# Varying a nanobody against a PemK/MazF toxin

The target was a type II toxin-antitoxin system PemK/MazF family toxin from Thermoplasmata.

Target sequence: MIIENLQIWSADVWFEEGTQSKPRPVIVVDSVSYSILQLTSKTEREGYVIKDWEKAGLRKPSVIRTDRLVILRESDFKDYVGTLTERDVEGFLTYLRSNPPYH

Starting nanobody, numbered sequentially: QVQLQESGGGLVQSGGSLRLSCAASRNIPSFLITGWYRQAPGNQRELVASILLADLIAYVDSVKGRFTISRDIAENTVYLQMNSLNPEDTAVYYCKGQLYEGGRPHDYWGKGTQVTVSS

This is the structural model for those sequences.
Amino acid sequence: MIIENLQIWSADVWFEEGTQSKPRPVIVVDSVSYSILQLTSKTEREGYVIKDWEKAGLRKPSVIRTDRLVILRESDFKDYVGTLTERDVEGFLTYLRSNPPYH
Amino acid sequence: QVQLQESGGGLVQSGGSLRLSCAASRNIPSFLITGWYRQAPGNQRELVASILLADLIAYVDSVKGRFTISRDIAENTVYLQMNSLNPEDTAVYYCKGQLYEGGRPHDYWGKGTQVTVSS
């Protein structure tokens, strides 16, 4: 299983102790450390709103959350979903430069 | 092209401190991820600390509270402040930068700087 930068995967992300949840979409930002950002279909959530979500392999309009960088283990990754289109990569990078997540 | 140059390594006694620097030939905000990785003999290269473009920082658990990653955009440099060093921190430390070019992400690595912590 090869996990590469800027790929979207279905993965287990554990924030709450004792809660079993189904895998959720994540985008890989560092494939060496398995660092990721979560995606959410709750479009009111602050983050980068994906324009071409269907071409990216997502089933719903989705937002890349930019409020928390998470390190996973390789075993947390389940299924490859897809990749962002070029315009969404550019939009995501522009968003990050313009919208720092602190203060 | 893209060049990353580490400095600040050396020999230090247990409990001591070192500050590593990584000078980049590209503006630091051009990188999606910048960070420090280390490799001890016989081990795989592992993350120490990283900064995502929006100043999201991650640390491996073994360095939390002891190491601090930071960046100076004006000096085009990423830093790793390492405090309370112990012999298990002995490794070659590498700076990495990830750029999106030509329709794909690319990882660029420095040549590394040796950190040796004596007991």
């Amino acid at each position: 299983m090869i996990i590469e930068n800027l790929q979207i995967w279905s993965a287990d992300v554990w924030f709450e102790e004792g809660t079993q949840s189904k895998p959720r979409p994540v985008i890989v930002v560092d494939s060496v450390s398995y660092s990721i950002l979560q995606l959410t279909s709750k479009t009111e959530r602050e983050g980068y709103v994906i324009k071409d979500w269907e071409k990216a392999g997502l089933r719903k309009p989705s937002v890349i959350r930019t409020d928390r960088l998470v390190i996973l283990r390789e075993s947390d990754f389940k299924d490859y979903v897809g990749t962002l289109t070029e315009r969404d990569v550019e939009g995501f990078l522009t968003y990050l430069r313009s919208n720092p997540p602190y203060h | 092209q893209v060049q990353l140059q580490e400095s600040g390594g050396g020999l230090v006694q247990s409990g001591g401190s070192l500050r590593l620097s990584c000078a980049a030939s590209r503006n630091i905000p051009s990188f999606l991820i910048t960070g420090w990785y280390r490799q001890a003999p016989g081990n795989q290269r592992e993350l120490v600390a990283s900064i995502l473009l929006a100043d999201l920082i991650a640390y491996v658990d073994s360095v939390k509270g002891r190491f601090t990653i930071s960046r100076d955009i004006a000096e085009n440099t990423v830093y790793l402040q390492m405090n309370s060093l112990n012999p298990e921190d002995t490794a070659v430390y590498y700076c990495k930068g990830q750029l999106y070019e030509g329709g794909r992400p690319h990882d660029y690595w420095g040549k590394g700087t040796q950190v040796t912590v004596s007991s």

All structures and binding effects here are computational predictions, not experimental measurements.

## 1. L52G and I57V

In the starting nanobody, our first template, CDR2 residue L52 packed against the target's L37 and L69, while I57 only grazed L69. Predicted affinity fell sharply.

The binder shifted, leaving G52 skimming the target's V29 and D30 and costing framework residue Y37 its hydrogen bond to D30. Removing leucine probably took away a hydrophobic support, though I57V may have contributed.

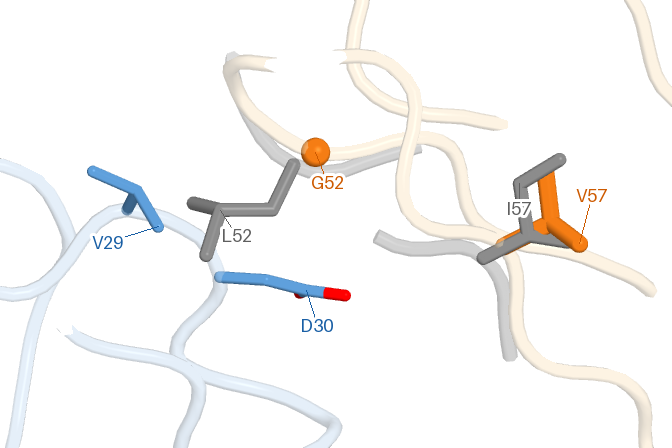
L52G and I57V near target V29 and D30, with the old binder laid onto the new pose (old side chains gray, new ones orange, target residues blue). Here and below, any dashes link polar atoms that lie close in one sampled model; only those that persist from model to model count as bonds in the text.

## 2. L52F and L56I

This variant changed L52 along with L56, which lay across target residues T66 to L69 and P101. Together, the mutations loosened modelled binding.

F52 added the target's V29 and L96 to its contacts, but I56 lost T66 and R68, and the binder's P29 lost its backbone hydrogen bond to target R97. Shape may matter more here than extra hydrophobic bulk.

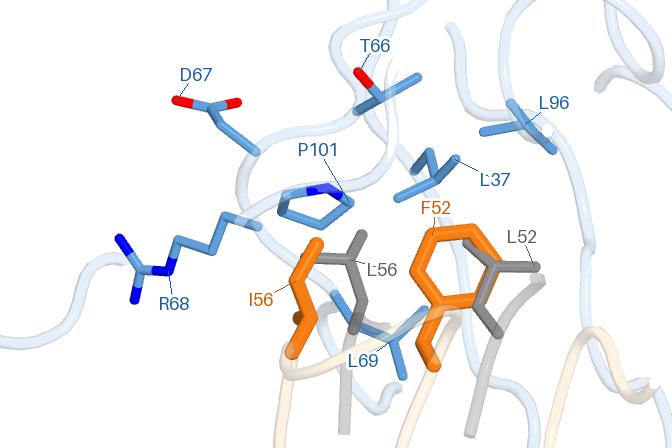
L52F and L56I with target L37, T66 to L69, L96 and P101.

## 3. L52I and Y59N

L52, on the target's L37 and L69, was mutated together with Y59, which brushed target I71. Predicted binding worsened greatly.

No reliable pose emerged. Isoleucine branches closer to the backbone than leucine and may have fitted poorly, but Y59N could also be responsible.

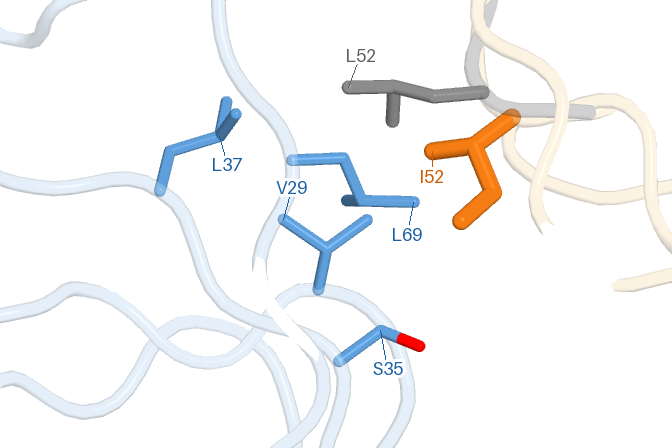
L52I with target V29, S35, L37 and L69.

## 4. S50A

S50 in CDR2 made only glancing contact with the target's L69. The variant's computed engagement faded markedly.

A50 had no stable contact, and the binder's P29 and A58 let go of target R97 and L69, respectively. These losses hardly explain so large a drop; the serine hydroxyl may support the binder's own structure.

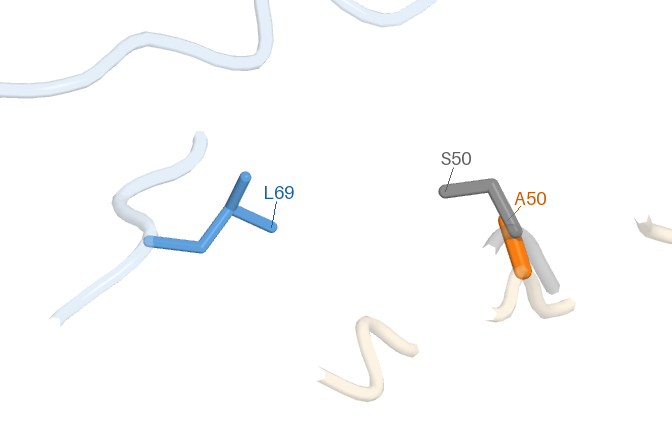
S50A beside target L69.

## 5. S50T and Y100R

Here S50 changed along with Y100, a CDR3 residue resting on the target's L6, V89 and L93. Predicted affinity dropped far below the template's.

The complex could not be modelled with confidence. Charged arginine seems a poor match for that hydrophobic patch, although position 50 had already proved sensitive.

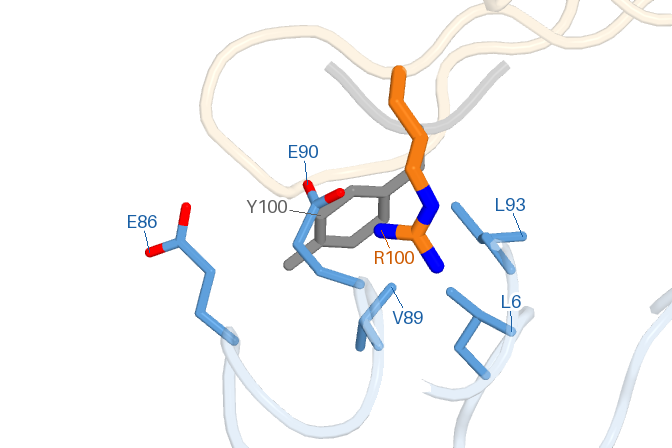
Y100R, laid onto the template's pose, with target L6, E86, V89, E90 and L93.

## 6. D107Y

D107 in CDR3 sat close to the target's D30, another negative charge. Introducing tyrosine greatly weakened modelled binding.

There was no dependable pose. Any relief from repulsion was apparently outweighed, perhaps because the ring was too large or aspartate helped shape the loop.

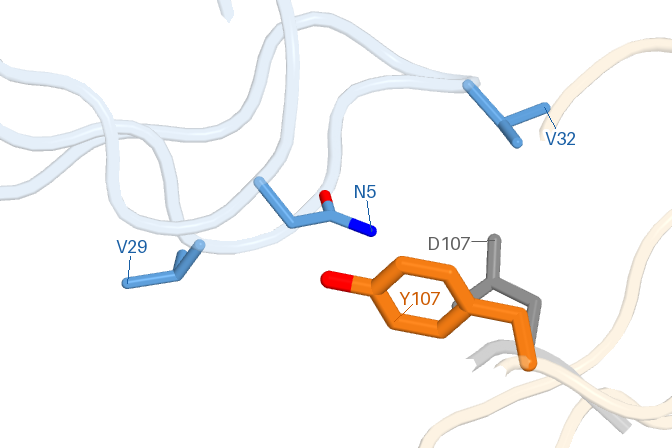
D107Y, laid onto the template's pose, with target N5, V29 and V32.

## 7. I33M and K96Q

I33 in CDR1 packed against the target's V29, and K96 in CDR3 formed a salt bridge with target D30. Binding was predicted to be much worse.

The binder found no convincing placement. Neutral glutamine cannot form a salt bridge, a plausible cause that cannot be separated from I33M.

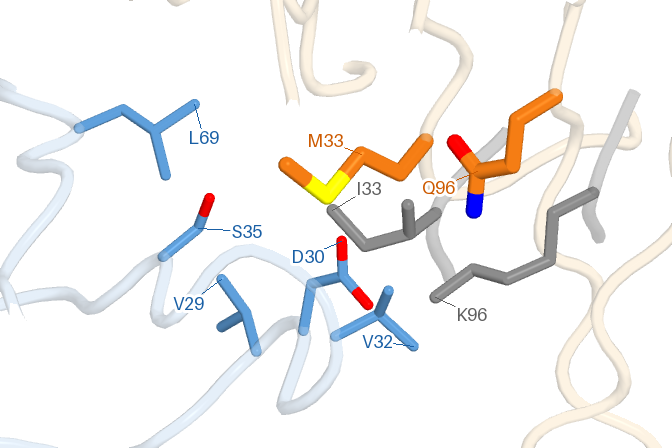
I33M and K96Q with target V29, D30, V32, S35 and L69.

## 8. L52F and Y100N

The binder's L52 and Y100 covered separate hydrophobic patches, around target L37 and L93. This variant's expected engagement fell steeply.

Its pose was uncertain. L52F had retained a pose in variant 2, which suggests, without isolating the effect, that small, polar asparagine could not replace the tyrosine ring.

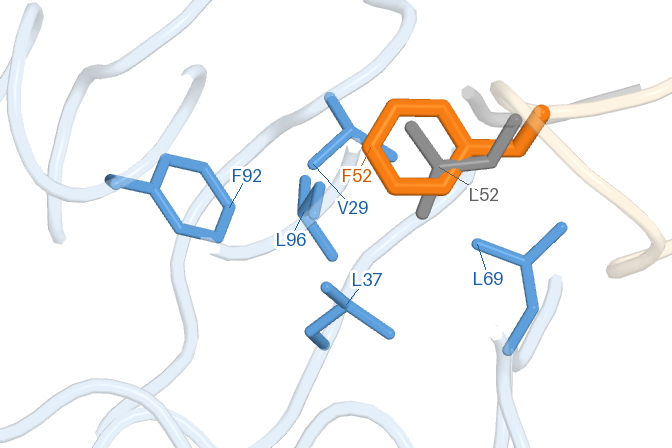
L52F with target V29, L37, L69, F92 and L96.

## 9. Q98F

Q98 in CDR3 hydrogen-bonded to the target's N5 and the backbone of V29. Predicted affinity was about the same, and the template was retained.

F98 packed against target N5 and L6, which the binder's P105 no longer touched. New packing may have offset the lost hydrogen bonds.

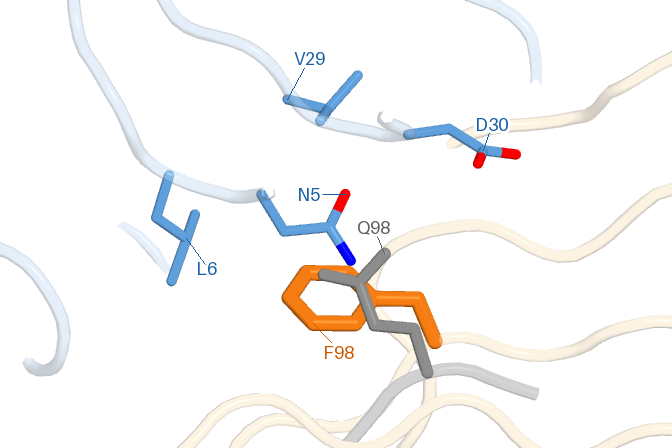
Q98F with target N5, L6, V29 and D30.

## 10. L53K

L53 in CDR2 leaned on the target's helical residues L96 and R97. Lysine tightened modelled binding, and this variant became the template.

K53 packed against target L96 and P100 and hydrogen-bonded to the backbone of Y95 and S98. Elsewhere, the binder's R104 gained a salt bridge with target E4. Lysine probably suited this helix end because its carbon chain can pack while its amine reaches exposed carbonyls.

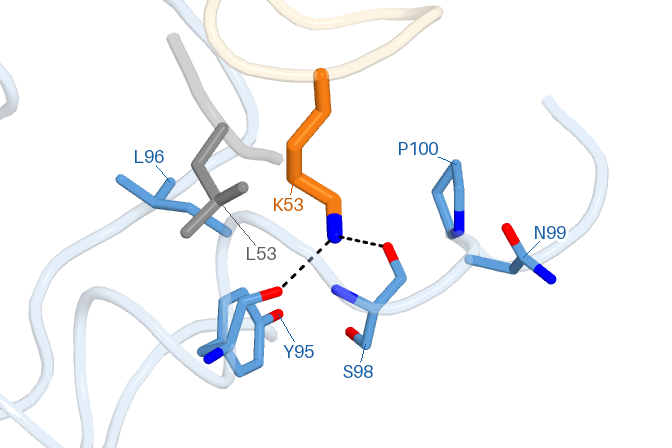
L53K with target Y95, L96, S98, N99 and P100, with the old binder laid onto the new pose.

## 11. P29L and P105G

P29 in CDR1 made a backbone hydrogen bond to the target's R97, and P105 in CDR3 sat against target N5 and L6. Predicted binding improved, and both mutations were carried forward.

L29 kept the bond and added packing on R97, while G105's backbone bonded to N5. The binder's L32 gained target L6 and L93, though K53 lost its hydrogen bonds. Replacing rigid prolines may have let the loops settle, but neither mutation was tested alone.

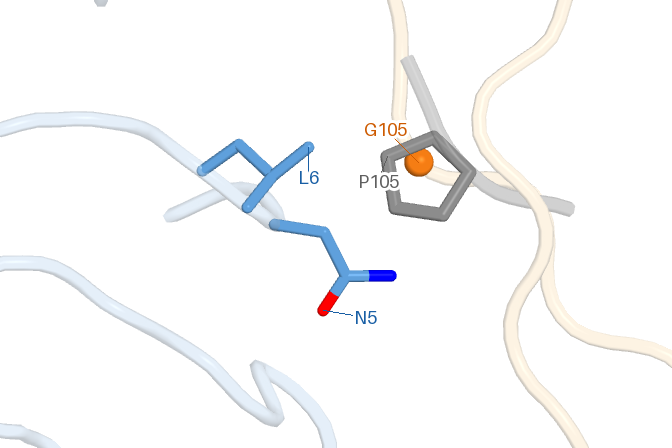
P105G with target N5 and L6.

## 12. L29Y and G105A

The same positions changed again, with L29 lying on the target's R97 and G105 bonded to target N5. The variant's computed engagement weakened.

Y29 preserved leucine's contacts. A105 packed against N5 without the backbone bond, and the binder's D107 also lost a hydrogen bond to N5. Even a methyl group may disturb this loop, although Y29 could share the blame.

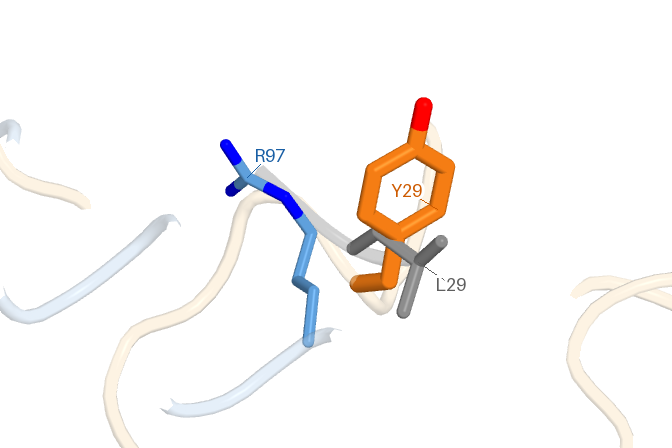
L29Y beside target R97.

## 13. S50F and K96D

S50 lightly touched the target's S35 and L69, while K96 paired with target D30. Predicted affinity declined drastically.

No credible pose remained. Aspartate would put a negative charge opposite D30, and phenylalanine might overcrowd position 50; either could account for the result.

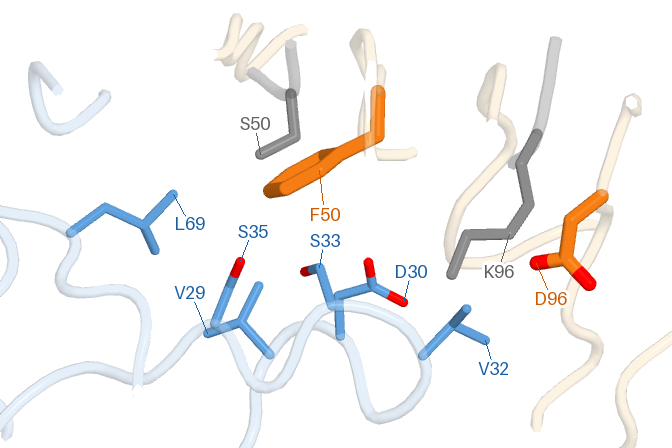
S50F and K96D with target V29, D30, V32, S33, S35 and L69.

## 14. G105D and D107V

In the template, G105 and D107 both hydrogen-bonded to the target's N5. Replacing them loosened modelled binding.

D105 still bonded to N5, but V107 made no lasting contact, and the binder's Q98 lost its bond to the target's V29 backbone. Moving the aspartate apparently failed to reproduce the original polar network.

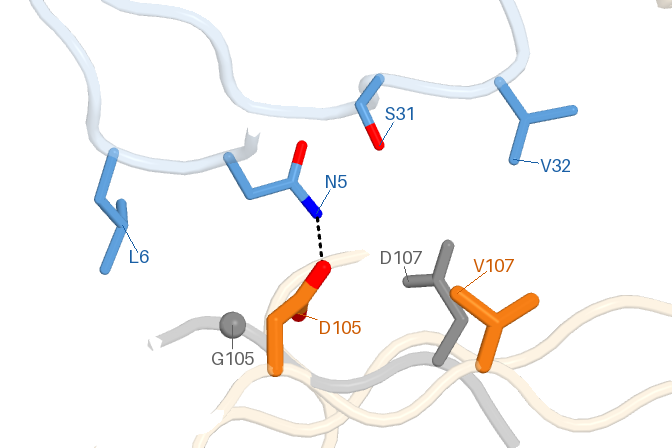
G105D and D107V with target N5, L6, S31 and V32.

## 15. D107G

This time D107, bonded to the target's N5 and near its D30, was changed alone. Predicted binding worsened.

G107 had no consistent contact, and the binder's Q98 and G105 lost their hydrogen bonds to target V29 and N5, respectively. With tyrosine and valine also appearing in poorer variants, aspartate seems to organize CDR3 despite the nearby like charge.

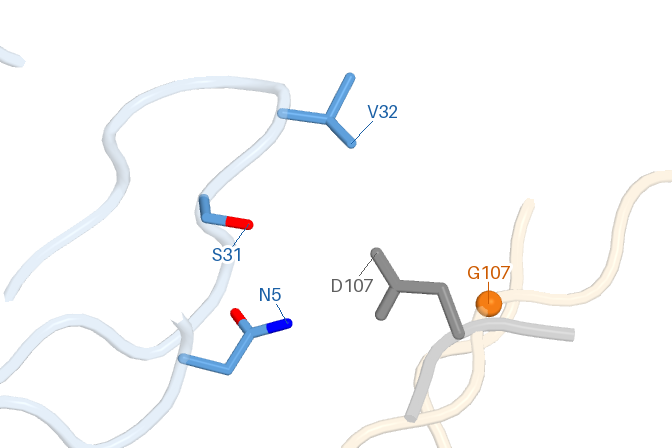
D107G with target N5, S31 and V32.

## 16. A54S and Q98V

A54 in CDR2 now just reached the target's H103, while Q98 touched target N5 and bonded to the V29 backbone. The variant's expected engagement strengthened, making it the new template.

S54 packed against target L96, and V98 against N5 and D30. Framework residue Y37 gained a hydrogen bond to target S33. As with Q98F, packing seemed able to replace glutamine's polar contacts, though the gain belongs to the pair.

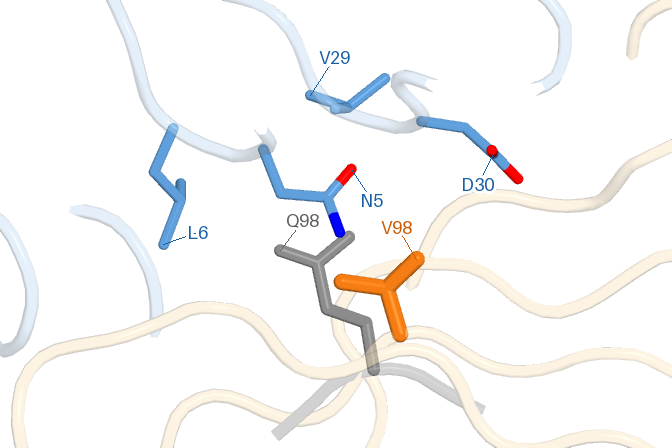
Q98V with target N5, L6, V29 and D30.

## 17. K53I and L56V

K53 lay against the target's L93, L96 and R97, and L56 against its D67, R68, L69 and P101. Predicted affinity hardly moved, so the template stayed.

I53 gave up L93 and V56 gave up D67, but both kept their other contacts. That remaining packing was perhaps sufficient, as K53's hydrogen bonds had already gone.

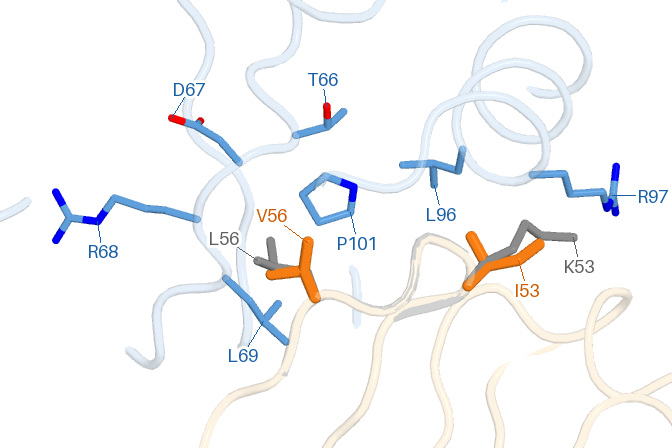
K53I and L56V with target T66 to L69, L96, R97 and P101.

## What the predictions favor

Variant 16 was the best overall, carrying P29L, L53K, A54S, Q98V and P105G. It had a confidently modelled interface and far better predicted binding than the starting nanobody.

Final sequence: QVQLQESGGGLVQSGGSLRLSCAASRNILSFLITGWYRQAPGNQRELVASILKSDLIAYVDSVKGRFTISRDIAENTVYLQMNSLNPEDTAVYYCKGVLYEGGRGHDYWGKGTQVTVSS

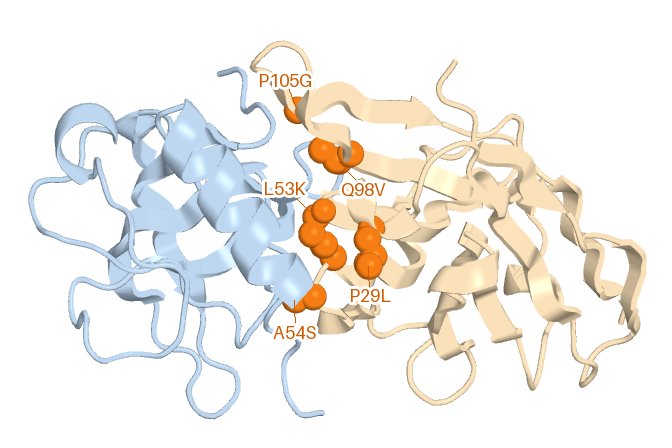
The final complex, with the target pale blue, the binder pale orange and side chains that differ from the start as orange spheres.

The predictions favor broad hydrophobic coverage. The binder's L32 and Y100 cover the target's L6 and L93, I33 and L52 meet its V29, and L47, L56 and A58 cover the area around its L69 and I71. Leucine at 52 and tyrosine at 100 look worth keeping, although neither was mutated alone. Near target L96 and R97, the models favor leucine at 29, serine at 54 and a side chain that can pack at 53, where lysine beat leucine.

On the polar side, they favor positive K96 and hydrogen-bonding Y37 facing the target's D30. Its N5 is best served by flexible G105 and the aspartate at 107, with nonpolar V98 alongside.

The changes to avoid are removing or reversing the charge at 96, putting arginine or asparagine at 100, and replacing L52, S50 or D107. S50 looked marginal and D107 looked repulsive, yet every variant that altered either was predicted to bind less well.